# Mutations in an antibody Fv designed against sulfhydryl oxidase

The target was sulfhydryl oxidase from Aegilops tauschii subsp. strangulata.

Target sequence: MDTKVAPLTKEEVGRATWMLLHTIAAQFPDEPTRQQKRDAKELMALLSRIYPCKECAEHFKEVLKANPVQAGSQAEFSQWLCYVHNVVNRRSKRGEPKQIL

Starting Fv, with heavy (HC) and light (LC) chains each numbered sequentially: VH: QVQLQQSGAELVKPGASVKLSCKASGYTFTSDLIYWVKQRPGQGLEWIGEILLSNGDTNFNEKFKSKATLTVDKSSSTAYMQLSSLTSEDSAVYYCTRDPLGAYWGQGTLVTVSA VL: DIQMTQSPASLSVSVGETVTITCRASENVLFVLAWYQQKQGKSPQLLVYASNNLEDGVPSRFSGSGSGTQYSLKINSLQSEDFGSYYCQHTFRDPRTFGGGTKLEIK

The two are predicted to dock like this:
Amino acid sequence: MDTKVAPLTKEEVGRATWMLLHTIAAQFPDEPTRQQKRDAKELMALLSRIYPCKECAEHFKEVLKANPVQAGSQAEFSQWLCYVHNVVNRRSKRGEPKQIL
Amino acid sequence: QVQLQQSGAELVKPGASVKLSCKASGYTFTSDLIYWVKQRPGQGLEWIGEILLSNGDTNFNEKFKSKATLTVDKSSSTAYMQLSSLTSEDSAVYYCTRDPLGAYWGQGTLVTVSA
Amino acid sequence: DIQMTQSPASLSVSVGETVTITCRASENVLFVLAWYQQKQGKSPQLLVYASNNLEDGVPSRFSGSGSGTQYSLKINSLQSEDFGSYYCQHTFRDPRTFGGGTKLEIK
């Protein structure tokens, strides 16, 4: 059986994930409600538990422990996400993400 | 439990090289970045660079890029730092520590460069 | 490079006093700042990470605060075992620079 597109590689899944997360952060409110801040934190925590690479997920848990989510504004969340993206990339030797100010 | 055991003190002459070691053991972290810090007597701390224990990839403070060479022996979980062309400015204690959270430090290795 | 300007460079204080040590970053480090304690002859020990999060096992008399370019470490009711040197460090980007240190001496 077939013949469909091969499963995404670890790199492809990661790239798609970061594209989604940076898009979410770019559209995050400038003055988020309490619930919006909680949703951002919960999203990151859930991602660290269910990401389809166990080693990657465990590493991300460590990164989140060392770098608690900062979702007090769009600017804080975007800059926090850029920083965390760089932390993950240092392990994988990927290019540096653009910072969003 | 994570432990970082560093090699013993070195007394060396100017112009020589020295190779320091940092052996990691204990609780499993699936990917370890080991980074190195320099501390001269009466001075602060300087970040030298880091090495990924799993594959040997490195990243350096530009100040140390020509001074330090980082390598790893994955089978023994040991990181190495070689310091070349030693001068009195290289006399210091050198620490290894783990990323992303600097909660675990080696005991330090004293390097003394003396004519 | 991001420079960390730490002050004061030294402090002579009595047990029971409250101490505040500050770090100024030359650029915004987004709370990605740690505080270390180093006793003479020992390795640095992590006290605070991400500006205001206390490392496990660190006494509650230590606290960190700050964001952006201005950060502080506060020690309430100083104890004799708190003397030594204190360093801030940002890990926001490379190189991961340290402040110049604060030597805390007990009168």

All structures and binding effects here are predictions, as none of the binders was made or tested.

## LC D94N

LC D94N, in CDR-L3, made the modelled interaction much weaker. The aspartate had formed a salt bridge with target R90, and the variant had no reliable pose. Asparagine is similar in shape but neutral, which suggested that the negative charge mattered.

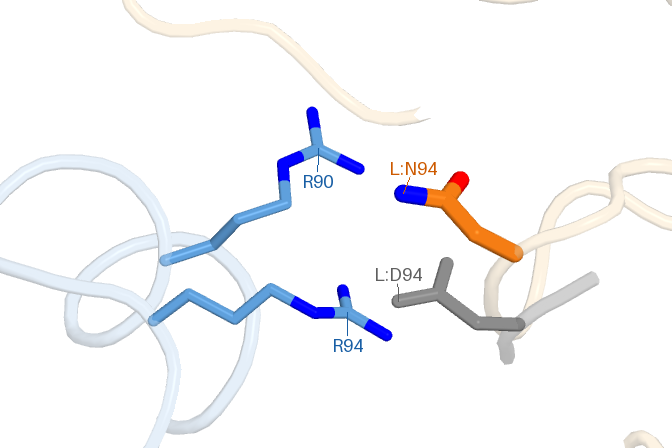
LC D94N near target R90 and R94, with the old side chain gray, the new one orange and target residues blue. Throughout, dashed lines are the polar contacts of just the one model drawn; the text follows the consensus of the predictions, so the two can differ.

## LC A50V

With LC A50V in CDR-L2, the modelled interaction weakened sharply. The alanine had rested against target P68, in a loop. No dependable pose emerged with valine, whose branched side chain may have been too bulky for that spot.

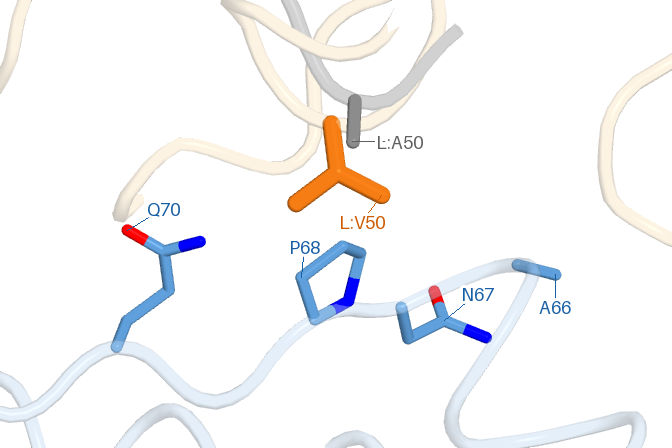
LC A50V with target A66, N67, P68 and Q70.

## LC F92W

LC F92W, in CDR-L3, left the modelled interaction about the same. Tryptophan lay against target Y83 as phenylalanine had, and neighbouring LC T91 gained a hydrogen bond to that tyrosine. The larger ring fitted without clear benefit, and the starting design remained the running best.

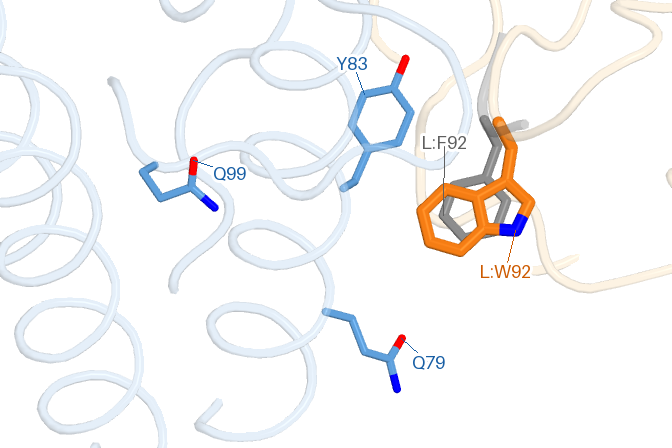
LC F92W with target Q79, Y83 and Q99.

## HC N59R

The modelled interaction was weaker after HC N59R in CDR-H2. The asparagine had only grazed target R90, and the variant could not be placed with confidence. A long, positive side chain so near a target arginine may have been repelled.

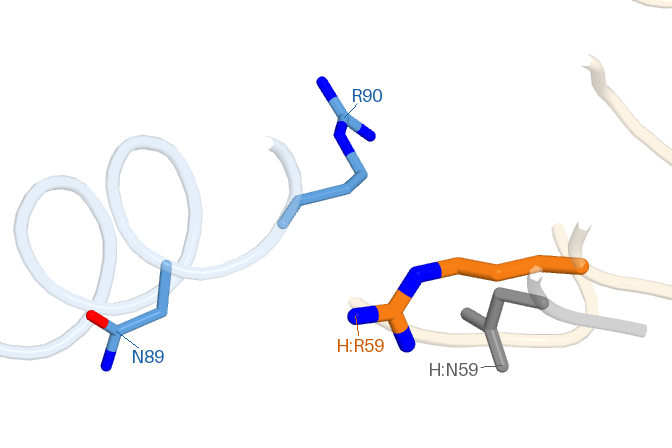
HC N59R with target N89 and R90.

## HC L52W

HC L52W, also in CDR-H2, greatly weakened the modelled interaction. The leucine had packed against target R91, whose side chain offers a nonpolar stem beneath its charged tip. The variant's pose was uncertain, possibly because tryptophan needed more room.

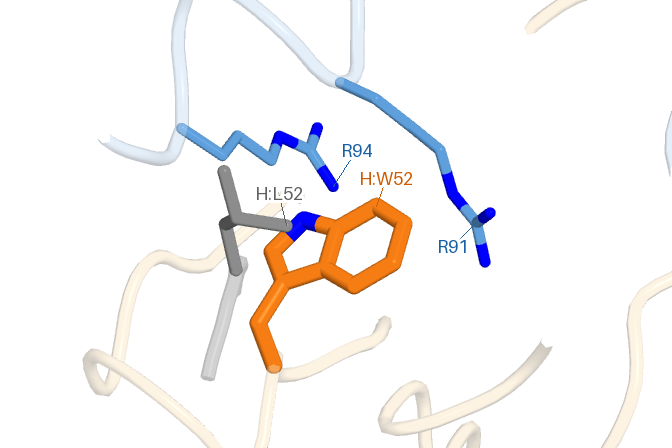
HC L52W with target R91 and R94.

## HC L52D

HC L52D gave a weaker modelled interaction than the running best. Although aspartate could in principle pair with target R91, no trustworthy pose replaced the leucine contact. Both substitutions were consistent with a preference for a medium-sized nonpolar side chain.

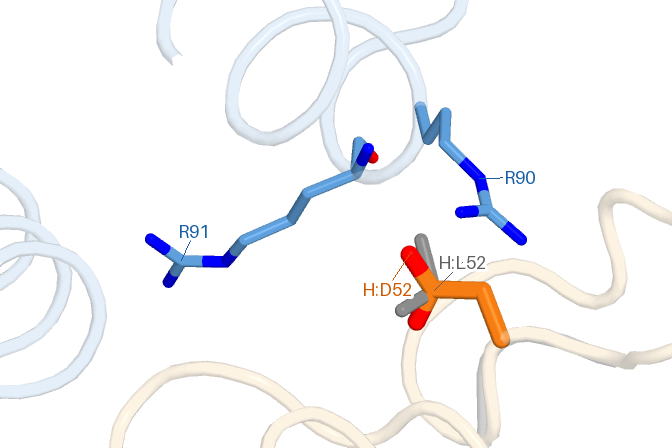
HC L52D, laid onto the earlier design's pose, with target R90 and R91.

## LC V32G and LC F92L

Combining LC V32G in CDR-L1 with LC F92L in CDR-L3 weakened the modelled interaction. Both original residues had contacted target Y83, and the binding mode became uncertain. Shrinking both probably left less surface against the tyrosine, though this design could not separate their effects.

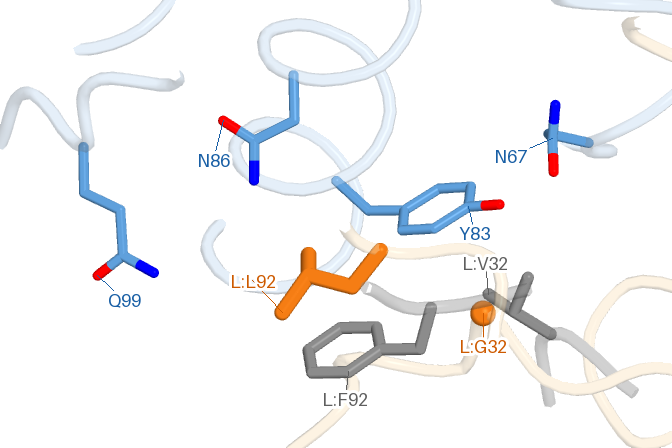
LC V32G and LC F92L with target N67, Y83, N86 and Q99.

## LC T91I

For LC T91I, in CDR-L3, the modelled interaction became weaker. The threonine had hydrogen-bonded to target Y83 through its backbone, and the variant lacked a convincing pose. Isoleucine retains those backbone atoms, so its added bulk or missing hydroxyl may have been responsible.

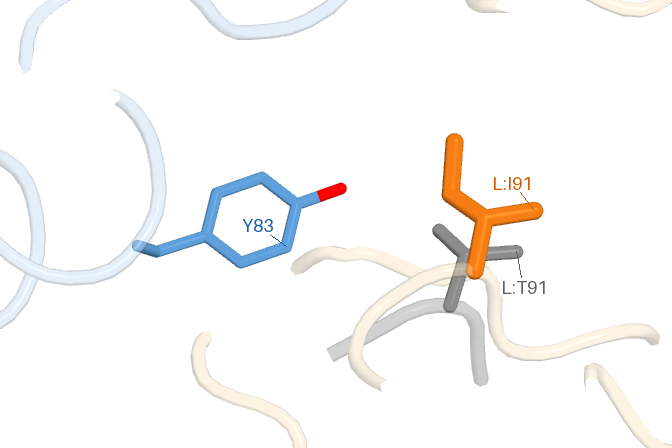
LC T91I with target Y83.

## HC S31W and LC F31I

HC S31W in CDR-H1, together with LC F31I in CDR-L1, left the modelled interaction far weaker. The serine had hydrogen-bonded to target R91, and the phenylalanine had touched target Q70. No reliable pose was found, and either crowding by tryptophan or loss of the phenyl ring could have contributed.

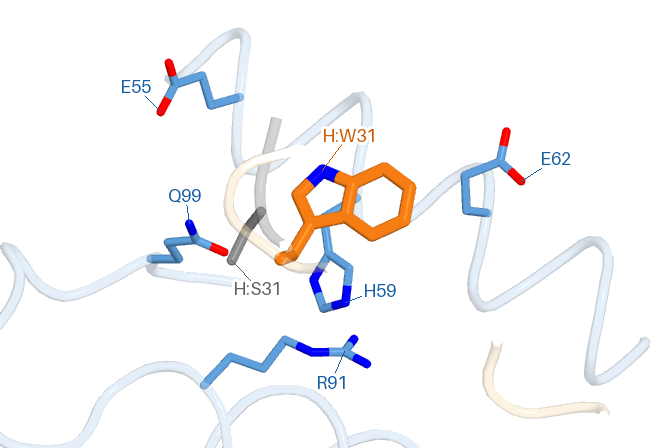
HC S31W with target E55, H59, E62, R91 and Q99.

## HC D99E

HC D99E, in CDR-H3, made the modelled interaction stronger. Neither aspartate nor the longer glutamate held a steady contact with the target, although HC T58 gained a backbone hydrogen bond to target R94. The local contacts did not explain the gain. This design became the running best.

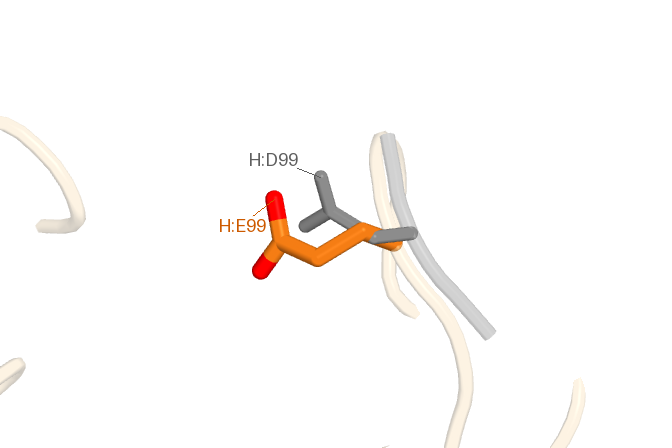
HC D99E, with no target residue close enough to be drawn.

## HC D32F and LC V32P

When HC D32F in CDR-H1 and LC V32P in CDR-L1 were added, the modelled interaction strengthened. The aspartate had made no lasting contact, whereas phenylalanine lay across target E58, H59 and E62 on one helix. Proline kept the valine's contact with target Y83.

HC T28 gained a hydrogen bond to target E58, HC R98 a salt bridge with target E62, and HC E99 a hydrogen bond to target H59, while LC F31 lost contact with target Q70. Removing a negative charge near two glutamates plausibly let the heavy chain settle there, but neither mutation was tried alone. Both were carried forward.

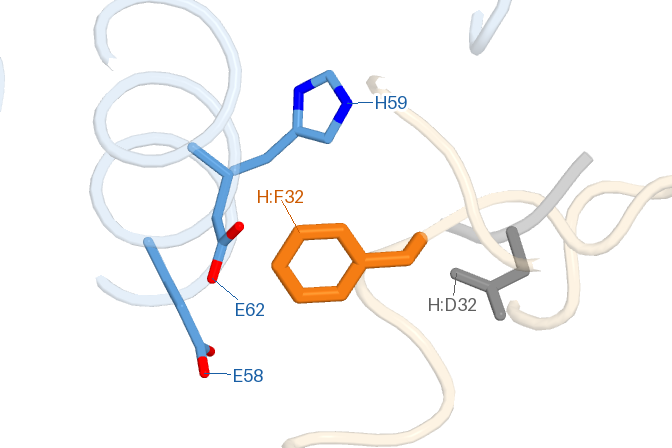
HC D32F with target E58, H59 and E62.

## LC R96F

The modelled interaction grew much stronger with LC R96F in CDR-L3. The arginine had held a positive charge close to target R90, whereas phenylalanine packed against that residue. The gain probably came from exchanging repulsion for an aromatic contact, which suits arginine well. HC S31 also gained a backbone hydrogen bond to target R91, and LC F31 regained target Q70. This design became the running best.

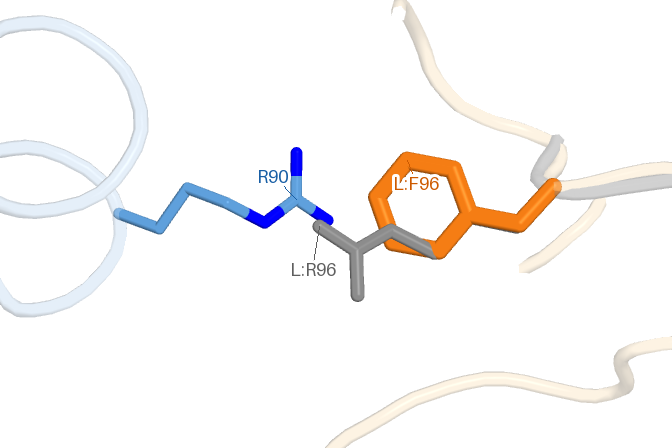
LC R96F with target R90.

## HC F32D and LC L30G

Pairing the CDR-H1 reversion HC F32D with LC L30G in CDR-L1 made the modelled interaction much weaker. Aspartate lost the ring's contacts with target E58, H59 and E62, and glycine lost the leucine's contact with target Q79. Hydrogen bonds from HC T28, D57 and E99, to target E58, the R94 backbone and H59 respectively, also disappeared. This fitted a role for the phenylalanine, although the glycine may have shared responsibility.

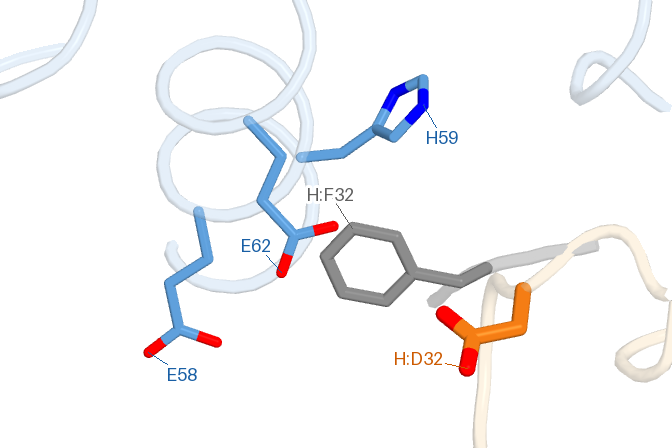
HC F32D with target E58, H59 and E62.

## HC S54G

HC S54G, in CDR-H2, had little effect on the modelled interaction. Neither residue consistently touched the target. HC L52 picked up target S92, while HC D57 lost its hydrogen bond to the target R94 backbone, changes that may have offset each other. The mutation was not kept.

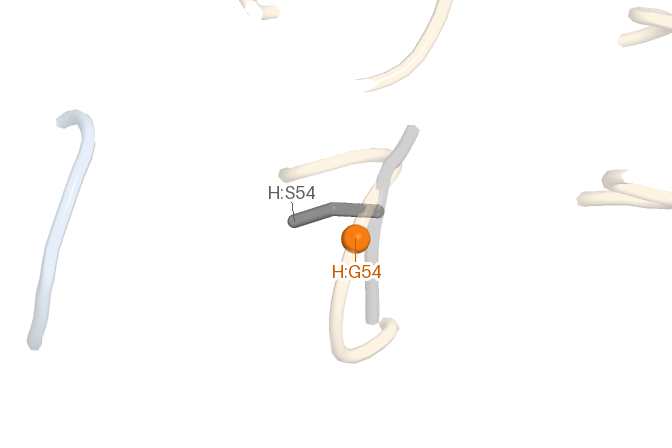
HC S54G, with no target residue near enough to show.

## LC F92L

With LC F92L alone, the modelled interaction was essentially unchanged, and the running best stood. Leucine took over the contact with target Y83, so an aromatic ring appeared unnecessary at this CDR-L3 position. This pointed toward LC V32G, or the combination, as the cause of the earlier loss, although the surrounding design had since changed.

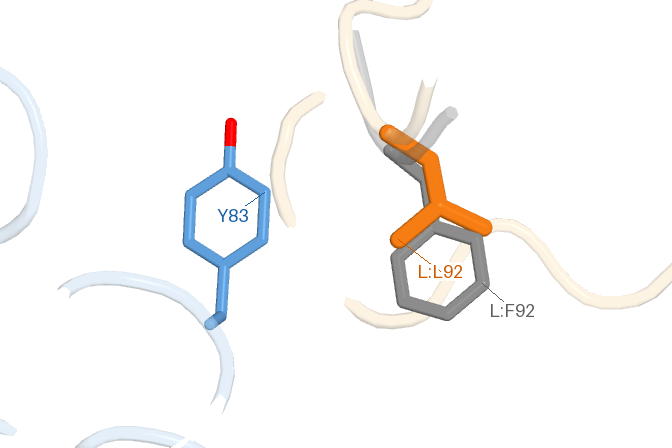
LC F92L with target Y83.

## LC N52S

The modelled interaction held steady after LC N52S in CDR-L2. Neither small polar side chain made a persistent target contact, which probably explained the indifference. The running best kept its asparagine.

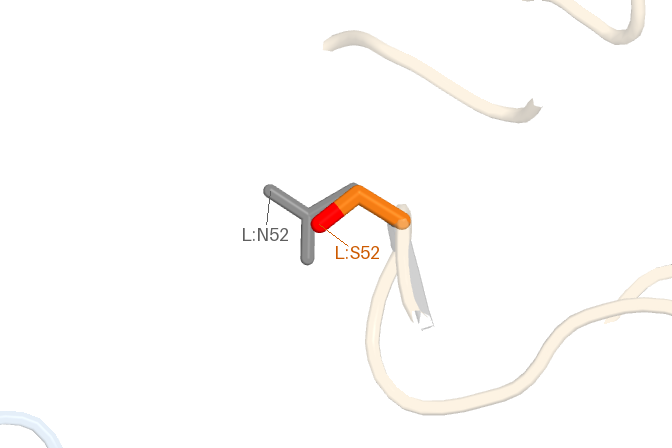
LC N52S, with no target residue within drawing range.

## HC A103K and LC Y49S

HC A103K in CDR-H3 and the framework mutation LC Y49S together produced no clear change in the modelled interaction. HC position 103 had no steady contact before or after. The tyrosine had covered target A66 and P68, whereas serine hydrogen-bonded to the A66 backbone.

LC N53 gained contact with target P68 and a hydrogen bond to the target K65 backbone, while LC F31 lost target N67 and LC F92 lost target Y83. The new contacts may have compensated for the lost packing. Neither mutation was retained.

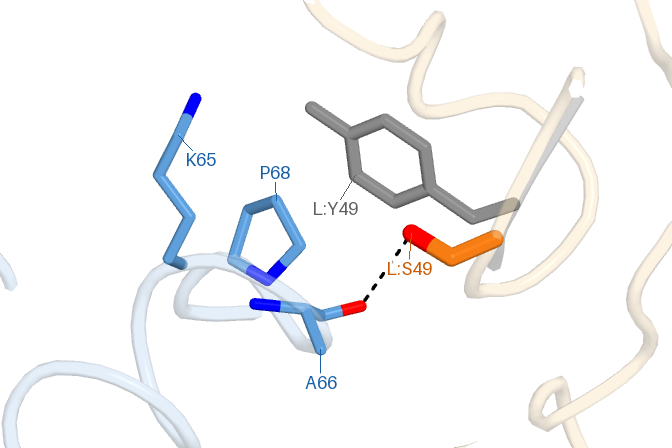
LC Y49S with target K65, A66 and P68.

## HC E99A

HC E99A, in CDR-H3, weakened the modelled interaction considerably. The glutamate had packed against and hydrogen-bonded to target H59, while alanine made no steady contact. HC T28 lost target E58, LC L30 lost target Q79, and LC Y49 shifted from target A66 to K65. New contacts of HC L101 with target K65 and LC A50 with target P68 did not compensate. Given that aspartate had also been less favorable, both length and polarity seemed to matter.

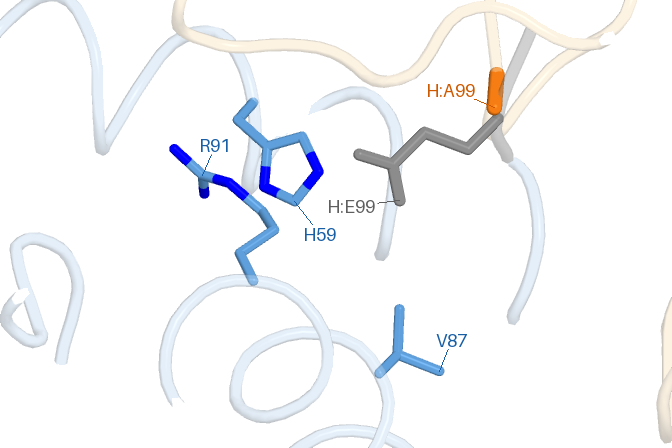
HC E99A with target H59, V87 and R91.

## The final design

The best design overall carried HC D32F, HC D99E, LC V32P and LC R96F. Its modelled interaction was much stronger than that of the starting design, and its interface was predicted with confidence.

Final sequence: VH: QVQLQQSGAELVKPGASVKLSCKASGYTFTSFLIYWVKQRPGQGLEWIGEILLSNGDTNFNEKFKSKATLTVDKSSSTAYMQLSSLTSEDSAVYYCTREPLGAYWGQGTLVTVSA VL: DIQMTQSPASLSVSVGETVTITCRASENVLFPLAWYQQKQGKSPQLLVYASNNLEDGVPSRFSGSGSGTQYSLKINSLQSEDFGSYYCQHTFRDPFTFGGGTKLEIK

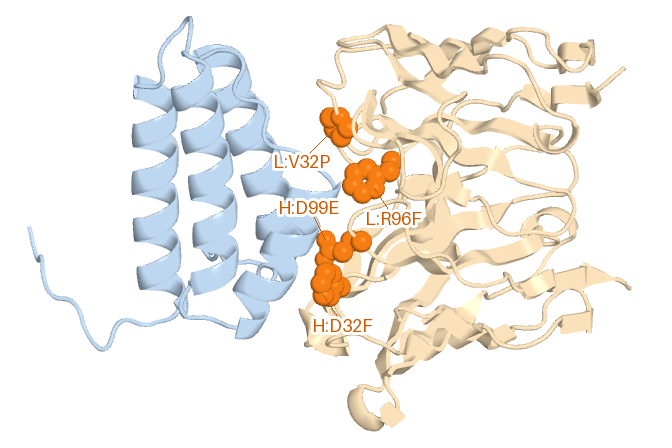
The final complex, with the target pale blue, the binder pale orange and side chains differing from the start as orange spheres.

## What the predictions favored

Around target R90, the predictions favored acidic partners at HC E50 and LC D94 and nonpolar packing from LC F96 and HC L33. Neutralizing LC D94 or placing arginine at LC 96 or HC 59 was unfavorable. Neighbouring target R91 suited the medium-sized, nonpolar HC L52 better than a bulky or acidic replacement.

On the helix bearing target E58, H59 and E62, the favored arrangement combined aromatic HC F32 with polar contacts from HC T28, R98 and E99. HC 99 did best with a long acidic side chain, and designs with aspartate at HC 32 fared less well.

Target Y83 was held by LC F31, P32, T91 and F92, with phenylalanine, tryptophan and leucine all tolerated at LC 92. The predictions favored keeping threonine at LC 91 and a small alanine at LC 50, near target P68. They also argued against glycine at LC 30 or 32, tryptophan at HC 31 and isoleucine at LC 31, although each of these was tried only alongside another mutation.